Reshaping a nanobody against a DUF6318 protein

Our target is a DUF6318 domain-containing protein from Actinomycetaceae: MSEDSVAGAIAAGQYLFTLLDYATITGDIAPLSPLAGEQCDWCQHQIAKREETDFRPRQATVFSFSDARGRWNDPIAAYTVQFSVSHPPNPVMNRKGAEKTDRAEEFFVTMRIFRSGSNWIVDAVGMNDDILDGGV

Our starting binder is a nanobody, numbered sequentially along its chain: EVQLVESGGGLVQAGESLRLSCAASGSISFIDSMGWYRQPPGKQREGVAAILNIDYKLYAESVKGRFAISKANAKNTVYLQMNSLRPEDTAVYYCKVRIDGVIYWGQGTQVTVSS

Structure prediction before any mutation:
């Protein structure tokens, strides 16, 4: 993740999901601030959701990442990173003992990620249910 | 509740163009992506094109170079410009919008391309 390369950008993008899960479990969104760029509307929406939700999982979400690819995109001076994400159903409970199950999901992400000094910044996240031929 | 209103379908001759539109209204929190699927006669529904909230566009191979997807964010509206239409593009075209992880489908609009 610390390396300014395609591999580093992919790792940073996947790490965003790890930090989102941490925030869901603990309510602590502070670790997201260095990585989730202010211009990333999706990131900021996900942060706001986690600040508002009453439901917490009892265990970490098991994310699976596959088909990762990326390239440097000169016109925007950022990496374009893509990968598939899946996770199993995850039970959640609020403080009053009410339960529900967050359903299993599988989706495709496209991210814009750049290096600023020694830090990675996720500048944009896009999501879709299918992989259509968009190509890197 | 979210409502999708599709328009722009019809009957055209091969080689002609159509423009589909789909406007989303109601309780819209965060649009992840907007797109178009189609169901040809006697076949399964298939993806045609999608546009992500980051302006990234995806196309099925069969429509690349002929179809162009675009959006107007202020109107929560997605468009599909369909050029150089062929008889095999005949299908019911469905708008699909993903809002905060939830998928919504339009009612569909018929596109018929005669030889």
């Amino acid at each position: 993740m610390s390396e300014d390369s395609v591999a580093g950008a992919i790792a940073a993008g996947q790490y965003l999901f790890t930090l989102l899960d941490y925030a869901t479990i603990t309510g602590d969104i502070a670790p997201l601030s260095p990585l989730a760029g202010e211009q990333c509307d999706w990131c900021q929406h996900q942060i706001a959701k986690r600040e508002e939700t009453d439901f917490r999982p009892r265990q970490a979400t098991v994310f699976s990442f596959s088909d990762a690819r990326g390239r440097w995109n000169d016109p925007i001076a950022a990496y374009t990173v893509q990968f598939s994400v899946s996770h199993p159903p995850n039970p959640v409970m609020n403080r009053k003992g009410a339960e529900k199950t967050d359903r299993a999901e599988e989706f495709f992400v496209t991210m814009r990620i750049f290096r600023s000094g020694s830090n990675w910044i996720v500048d944009a996240v896009g999501m879709n249910d299918d992989i259509l031929d968009g190509g890197v | 509740e979210v409502q999708l209103v599709e328009s722009g379908g019809g009957l055209v001759q091969a080689g002609e163009s159509l423009r589909l539109s789909c406007a989303a209204s109601g309780s819209i929190s965060f649009i992840d992506s907007m797109g178009w699927y189609r169901q040809p006669p006697g076949k399964q529904r298939e993806g045609v094109a999608a546009i992500l909230n980051i302006d990234y566009k995806l196309y099925a191979e069969s429509v690349k170079g002929r179809f162009a997807i675009s959006k107007a964010n202020a109107k929560n509206t997605v468009y599909l410009q369909m050029n150089s239409l062929r008889p095999e593009d005949t299908a019911v075209y469905y708008c699909k919008v993903r809002i905060d992880g939830v998928i919504y489908w339009g009612q569909g609009t018929q596109v018929t391309v005669s030889s």

All structures and binding changes here are computed predictions, not measurements.

We begin with p.Phe30Tyr + p.Arg98His. The binder's Phe30, in CDR1, rests on the target's helical Asp41, Trp42 and His45, while Arg98, in CDR3, forms a salt bridge with target Asp129. The pair is predicted to compromise affinity. Tyr30 adds a hydrogen bond to the Trp42 backbone, but His98 settles against target Phe107, and the lost bridge probably outweighs the gain.

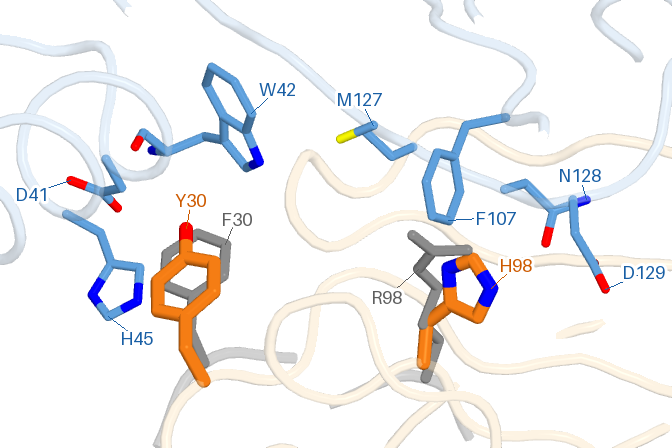
Here p.Phe30Tyr + p.Arg98His appears near target Trp42, Phe107 and Asp129, with old side chains gray, new ones orange and target residues blue. Each close-up shows one of several predicted models, with close polar atoms joined by dashes; a bond that most other predictions lack is treated as absent in the text.

Next comes p.Asp32Glu + p.Arg98Gly, changing the CDR1 aspartate beside target Met127 and that same arginine. Computed binding is weaker. Glu32 reaches far enough to hydrogen-bond with target Trp42, but Gly98 makes no lasting contact, which again points to the missing salt bridge.

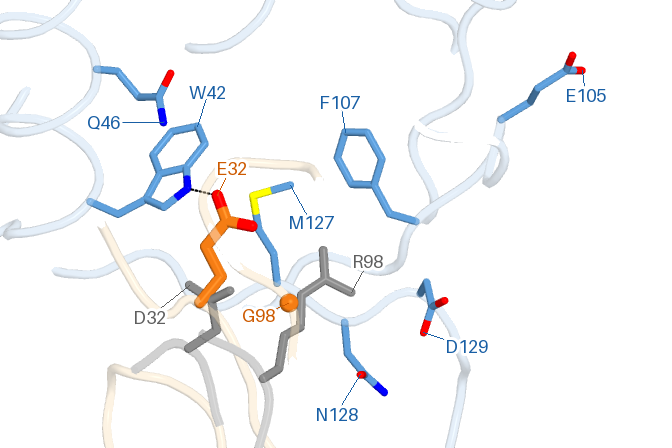
We see p.Asp32Glu + p.Arg98Gly near target Trp42, Met127 and Asp129.

With p.Asp32Trp + p.Tyr56Phe, we alter the neighbor of Met127 and a CDR2 tyrosine that touches target Thr110 and hydrogen-bonds to the Gly135 backbone. We would expect this variant to bind more weakly than the working design, still our starting sequence. Trp32 covers target Trp42, Phe107 and Met127, and Phe56 meets Thr80 and Thr110. The missing hydroxyl may matter, as may the binder's Ile103 leaving Asp129.

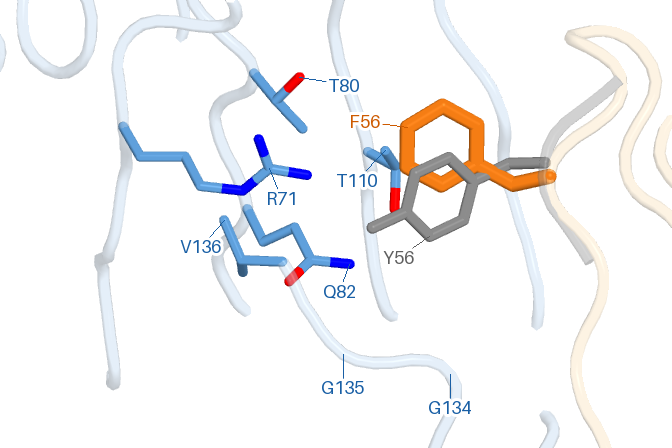
This is p.Tyr56Phe beside target Thr80, Thr110 and Gly135.

In p.Ala50Gly + p.Arg98Lys, a CDR2 alanine that grazes target Leu132 changes along with the partner of Asp129. Binding is expected to fall sharply, and no reliable complex emerges. Lysine keeps the charge, so perhaps arginine's reach matters, or glycine loosens the binder; we have no contacts to decide between them.

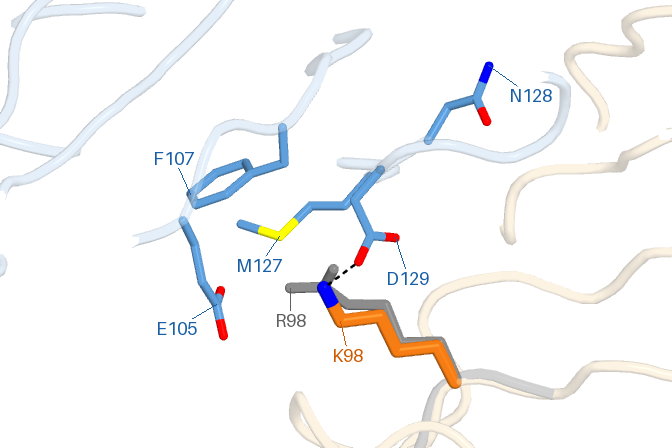
The view shows p.Arg98Lys near target Met127 and Asp129.

Now take p.Ser33Asp + p.Tyr56Lys. The binder's Ser33 hydrogen-bonds to the target's Met127 backbone, and Tyr56 lies on Thr110. The modelled variant plausibly binds far worse, and its placement is uncertain. A flexible, charged lysine may be a poor replacement for a flat ring.

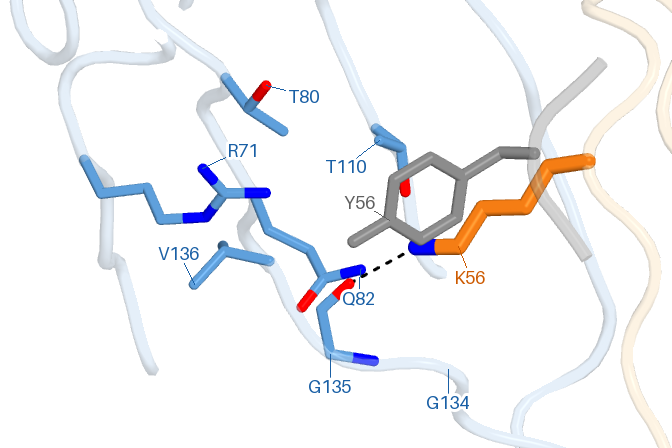
Target Thr80, Thr110 and Gly135 surround p.Tyr56Lys.

The next step, p.Phe30Thr + p.Ile54Ala, changes the ring on the target helix and a CDR2 isoleucine nestled against target Thr110, Ala124, Val125 and Gly126. These substitutions severely compromise predicted affinity, leaving no dependable pose. Both shrink a hydrophobic side chain, so less surface is probably buried.

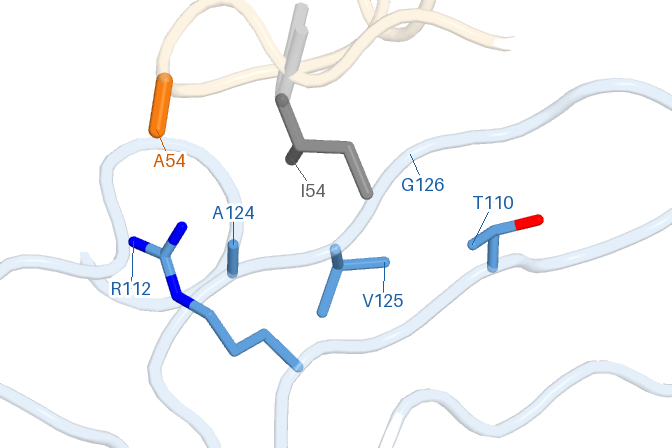
Here p.Ile54Ala faces target Thr110, Ala124, Val125 and Gly126.

Then p.Ser33Asp + p.Ile54Ser revisits the Met127 backbone bond and that same strand patch. The calculation gives weaker binding. Asp33 keeps the bond, but the binder shifts, and Ser54 hydrogen-bonds to the backbones of target Gln39 and Asp123. The binder's Asn53 releases Val125, and its Tyr37 loses a bond to Asp130. Isoleucine's bulk may help hold the binder in register.

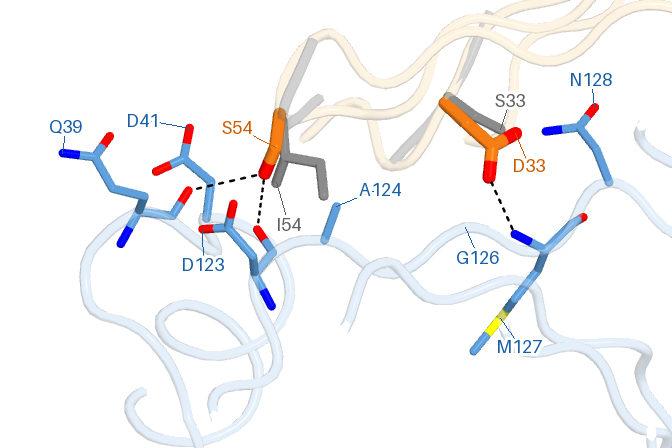
With the old binder laid onto the new pose, p.Ser33Asp + p.Ile54Ser appears near target Gln39, Asp123 and Met127.

Consider p.Phe30Ser + p.Tyr56Gly, at the rings touching target Trp42 and Thr110. We would expect much weaker binding, and the model cannot place this binder with confidence. Removing both rings probably strips packing from the helix and the strands at once.

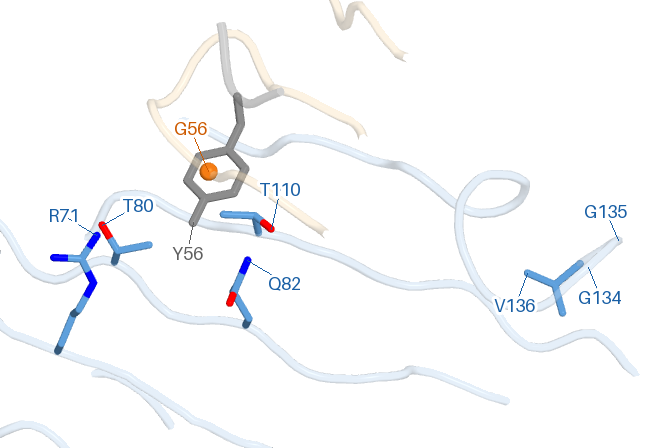
We see p.Tyr56Gly near target Thr80, Thr110 and Gly135.

In p.Tyr56Asp + p.Asp100Trp, the tyrosine on Thr110 changes with a CDR3 aspartate that hydrogen-bonds to target His45 and pairs with Lys49. Binding is expected to drop steeply, with no trustworthy structure. Tryptophan cannot supply the negative charge, nor aspartate the ring, so either could be responsible.

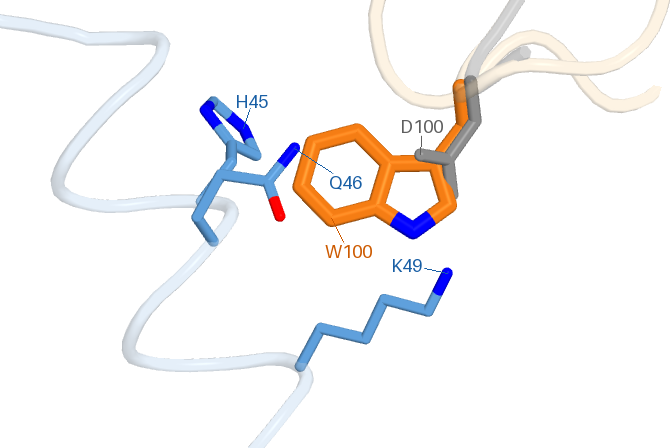
This is p.Asp100Trp beside target His45, Gln46 and Lys49.

With p.Phe30Ala + p.Tyr56Ser, we return to the binder's rings on Trp42 and Thr110. The prediction is far worse binding, without a settled pose. Serine retains a hydroxyl, but presumably lacks the reach and surface of tyrosine.

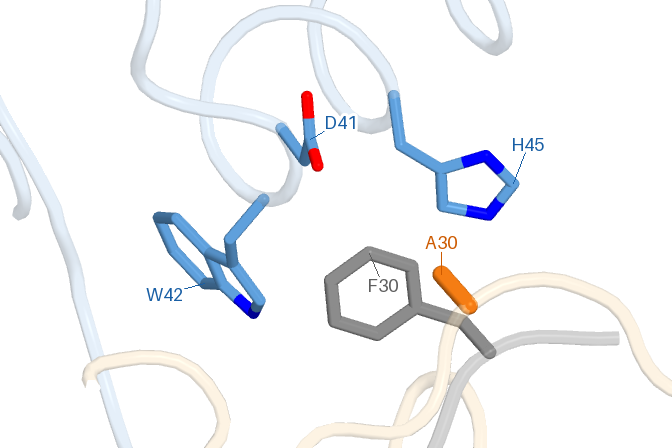
Target Asp41, Trp42 and His45 lie around p.Phe30Ala.

Next is p.Asp32Glu + p.Leu58Phe. The binder's Asp32 touches Met127, and its Leu58, in CDR2, touches target Leu132 and Gly134. The pair greatly boosts predicted affinity and becomes the working design. Glu32 hydrogen-bonds to Trp42 while packing against it and Met127. Phe58 extends to target Phe108, and the binder's Tyr56 gains a hydrogen bond to Thr80. Longer reach and aromatic packing probably both help, though we cannot divide the credit.

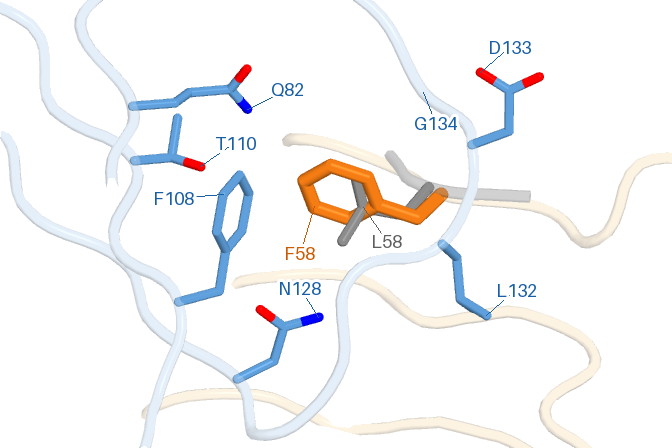
The view shows p.Leu58Phe with target Phe108, Leu132 and Gly134.

On that background we make p.Leu52Thr + p.Ile103Arg. Leu52, in CDR2, contacts target Thr110, Gly126, Met127 and Asn128, while Ile103, in CDR3, lies against Asp129. Computed binding is tighter, so we carry both forward. Arg103 forms salt bridges with target Glu105 and Asp129, a likely benefit of putting a positive charge by an acidic patch. The smaller Thr52 keeps Gly126 and Asn128, and may make room for the binder's Phe58, which now also meets Asn128.

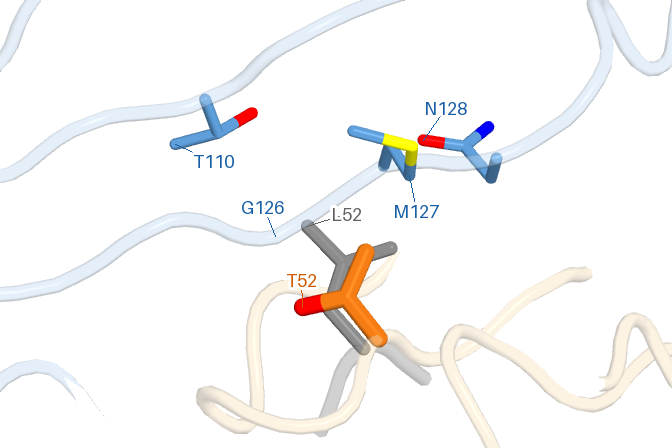
Here p.Leu52Thr sits by target Thr110, Gly126 and Asn128.

Now p.Phe58Trp + p.Lys96Glu changes the ring on target Phe108 and Asn128, and a CDR3 lysine paired with Asp129. We would expect far weaker binding than for the working design. Trp58 moves to target Asp130, and Glu96 puts a negative charge beside Asp129. Repulsion and a displaced ring are both plausible costs.

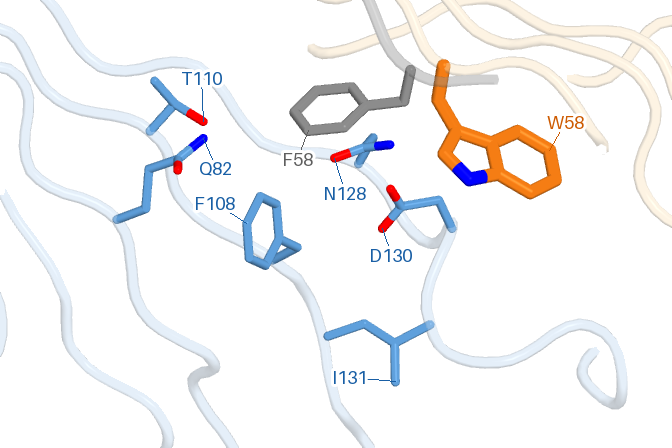
We see p.Phe58Trp near target Phe108, Asn128 and Asp130.

In p.Ser29Gly + p.Glu32Asn, we replace a CDR1 serine that brushes target His45 and the glutamate bonded to Trp42. Binding is expected to decrease. Gly29 makes no stable contact, Asn32 retains only Met127, and the binder's Asp100 loses its bridge to Lys49. The hold on the helix seems to loosen, perhaps because asparagine is too short.

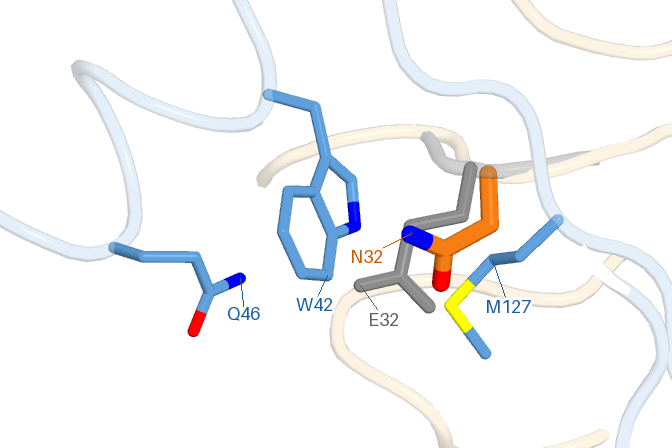
This is p.Glu32Asn among target Trp42, Gln46 and Met127.

Take p.Phe58Val + p.Arg98His, at the binder's contacts with Phe108 and Asn128, and with Met127 and Asp129. The modelled variant plausibly binds much worse. Val58 touches only target Leu132, His98 again turns to Phe107, and Tyr56 leaves Thr80. Lost aromatic packing probably compounds the lost salt bridge.

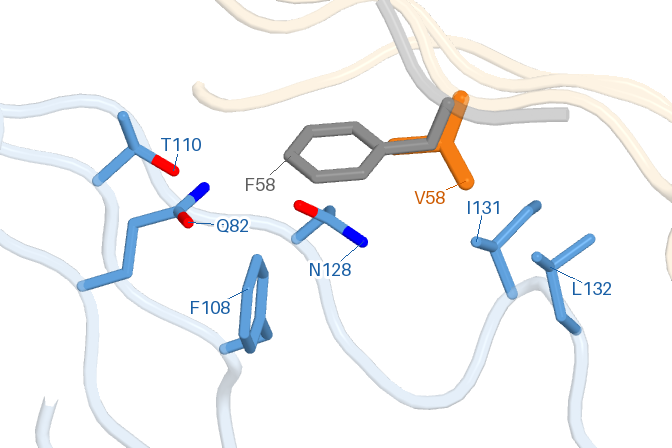
Target Phe108, Asn128 and Leu132 frame p.Phe58Val.

With p.Ser29Ile + p.Ser33Thr, we change the serine skimming His45 and the one that bonds to the Met127 backbone and touches Asn128. Predicted affinity suffers. Ile29 gains no real contact, while Thr33 loses the hydrogen bond and only skirts the target. Its extra methyl may keep the hydroxyl out of position.

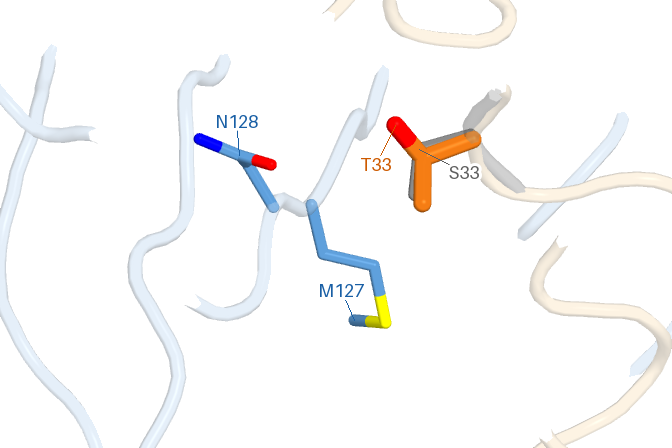
The view shows p.Ser33Thr beside target Met127 and Asn128.

Then comes p.Thr52Trp + p.Arg98Glu, at the threonine against target Gly126 and Asn128 and the arginine paired with Asp129. Computed binding is far weaker, and no convincing arrangement is found. Tryptophan may be too large for this space, and glutamate would likely repel Asp129.

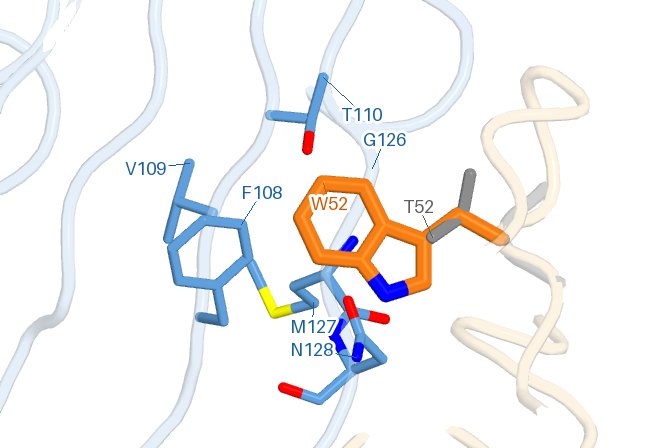
With the variant laid onto the earlier pose, p.Thr52Trp appears near target Gly126 and Asn128.

In p.Asn53Thr + p.Phe58Leu, we replace the CDR2 asparagine bonded to the target's Val125 backbone and the ring on Phe108 and Asn128. We would expect much weaker binding. Thr53 loses the hydrogen bond, Leu58 touches Asn128 and Leu132 but misses Phe108, and Tyr56 parts from Thr80. That last contact vanishes in step with this leucine and the earlier valine, suggesting that Phe58 helps position Tyr56.

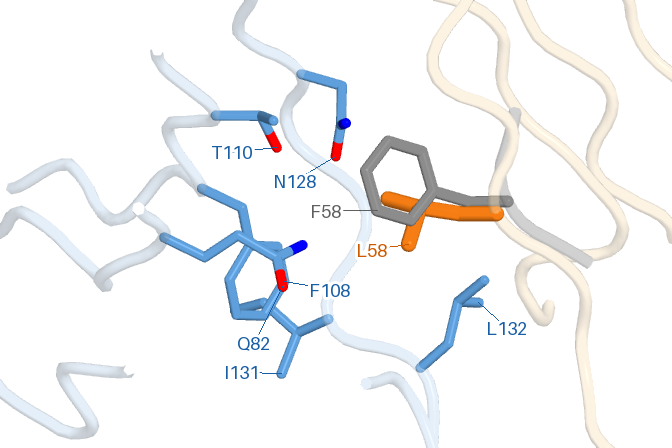
Here p.Phe58Leu lies near target Phe108, Asn128 and Leu132.

The best design overall carries p.Asp32Glu + p.Leu52Thr + p.Leu58Phe + p.Ile103Arg. It has a confidently modelled interface and is predicted to bind far better than the start.

Its sequence is: EVQLVESGGGLVQAGESLRLSCAASGSISFIESMGWYRQPPGKQREGVAAITNIDYKFYAESVKGRFAISKANAKNTVYLQMNSLRPEDTAVYYCKVRIDGVRYWGQGTQVTVSS

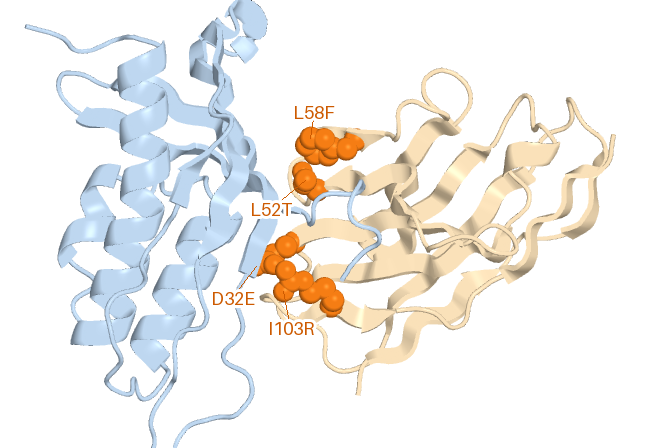
The whole final complex has the target in pale blue, the binder in pale orange and the changed side chains as orange spheres.

So what does this target want? Every step changed two residues, so individual preferences remain inferences. On the target's helix, the predictions favor a binder ring at 30, glutamate at 32 to reach Trp42, and aspartate at 100 for His45 and Lys49. Along the target's strands, they favor Ser33 and Asn53 for backbone hydrogen bonds, a compact residue at 52, hydrophobic bulk at 54, tyrosine at 56 against Thr80 and Thr110, and phenylalanine at 58 against Phe108. Around target Asp129 and Glu105, they favor the positive charges of the binder's Lys96, Arg98 and Arg103.

They argue against shrinking the side chains at 30, 54, 56 or 58, placing tryptophan at 52 or 58, replacing Arg98, or bringing an acidic residue close to the target's Asp129.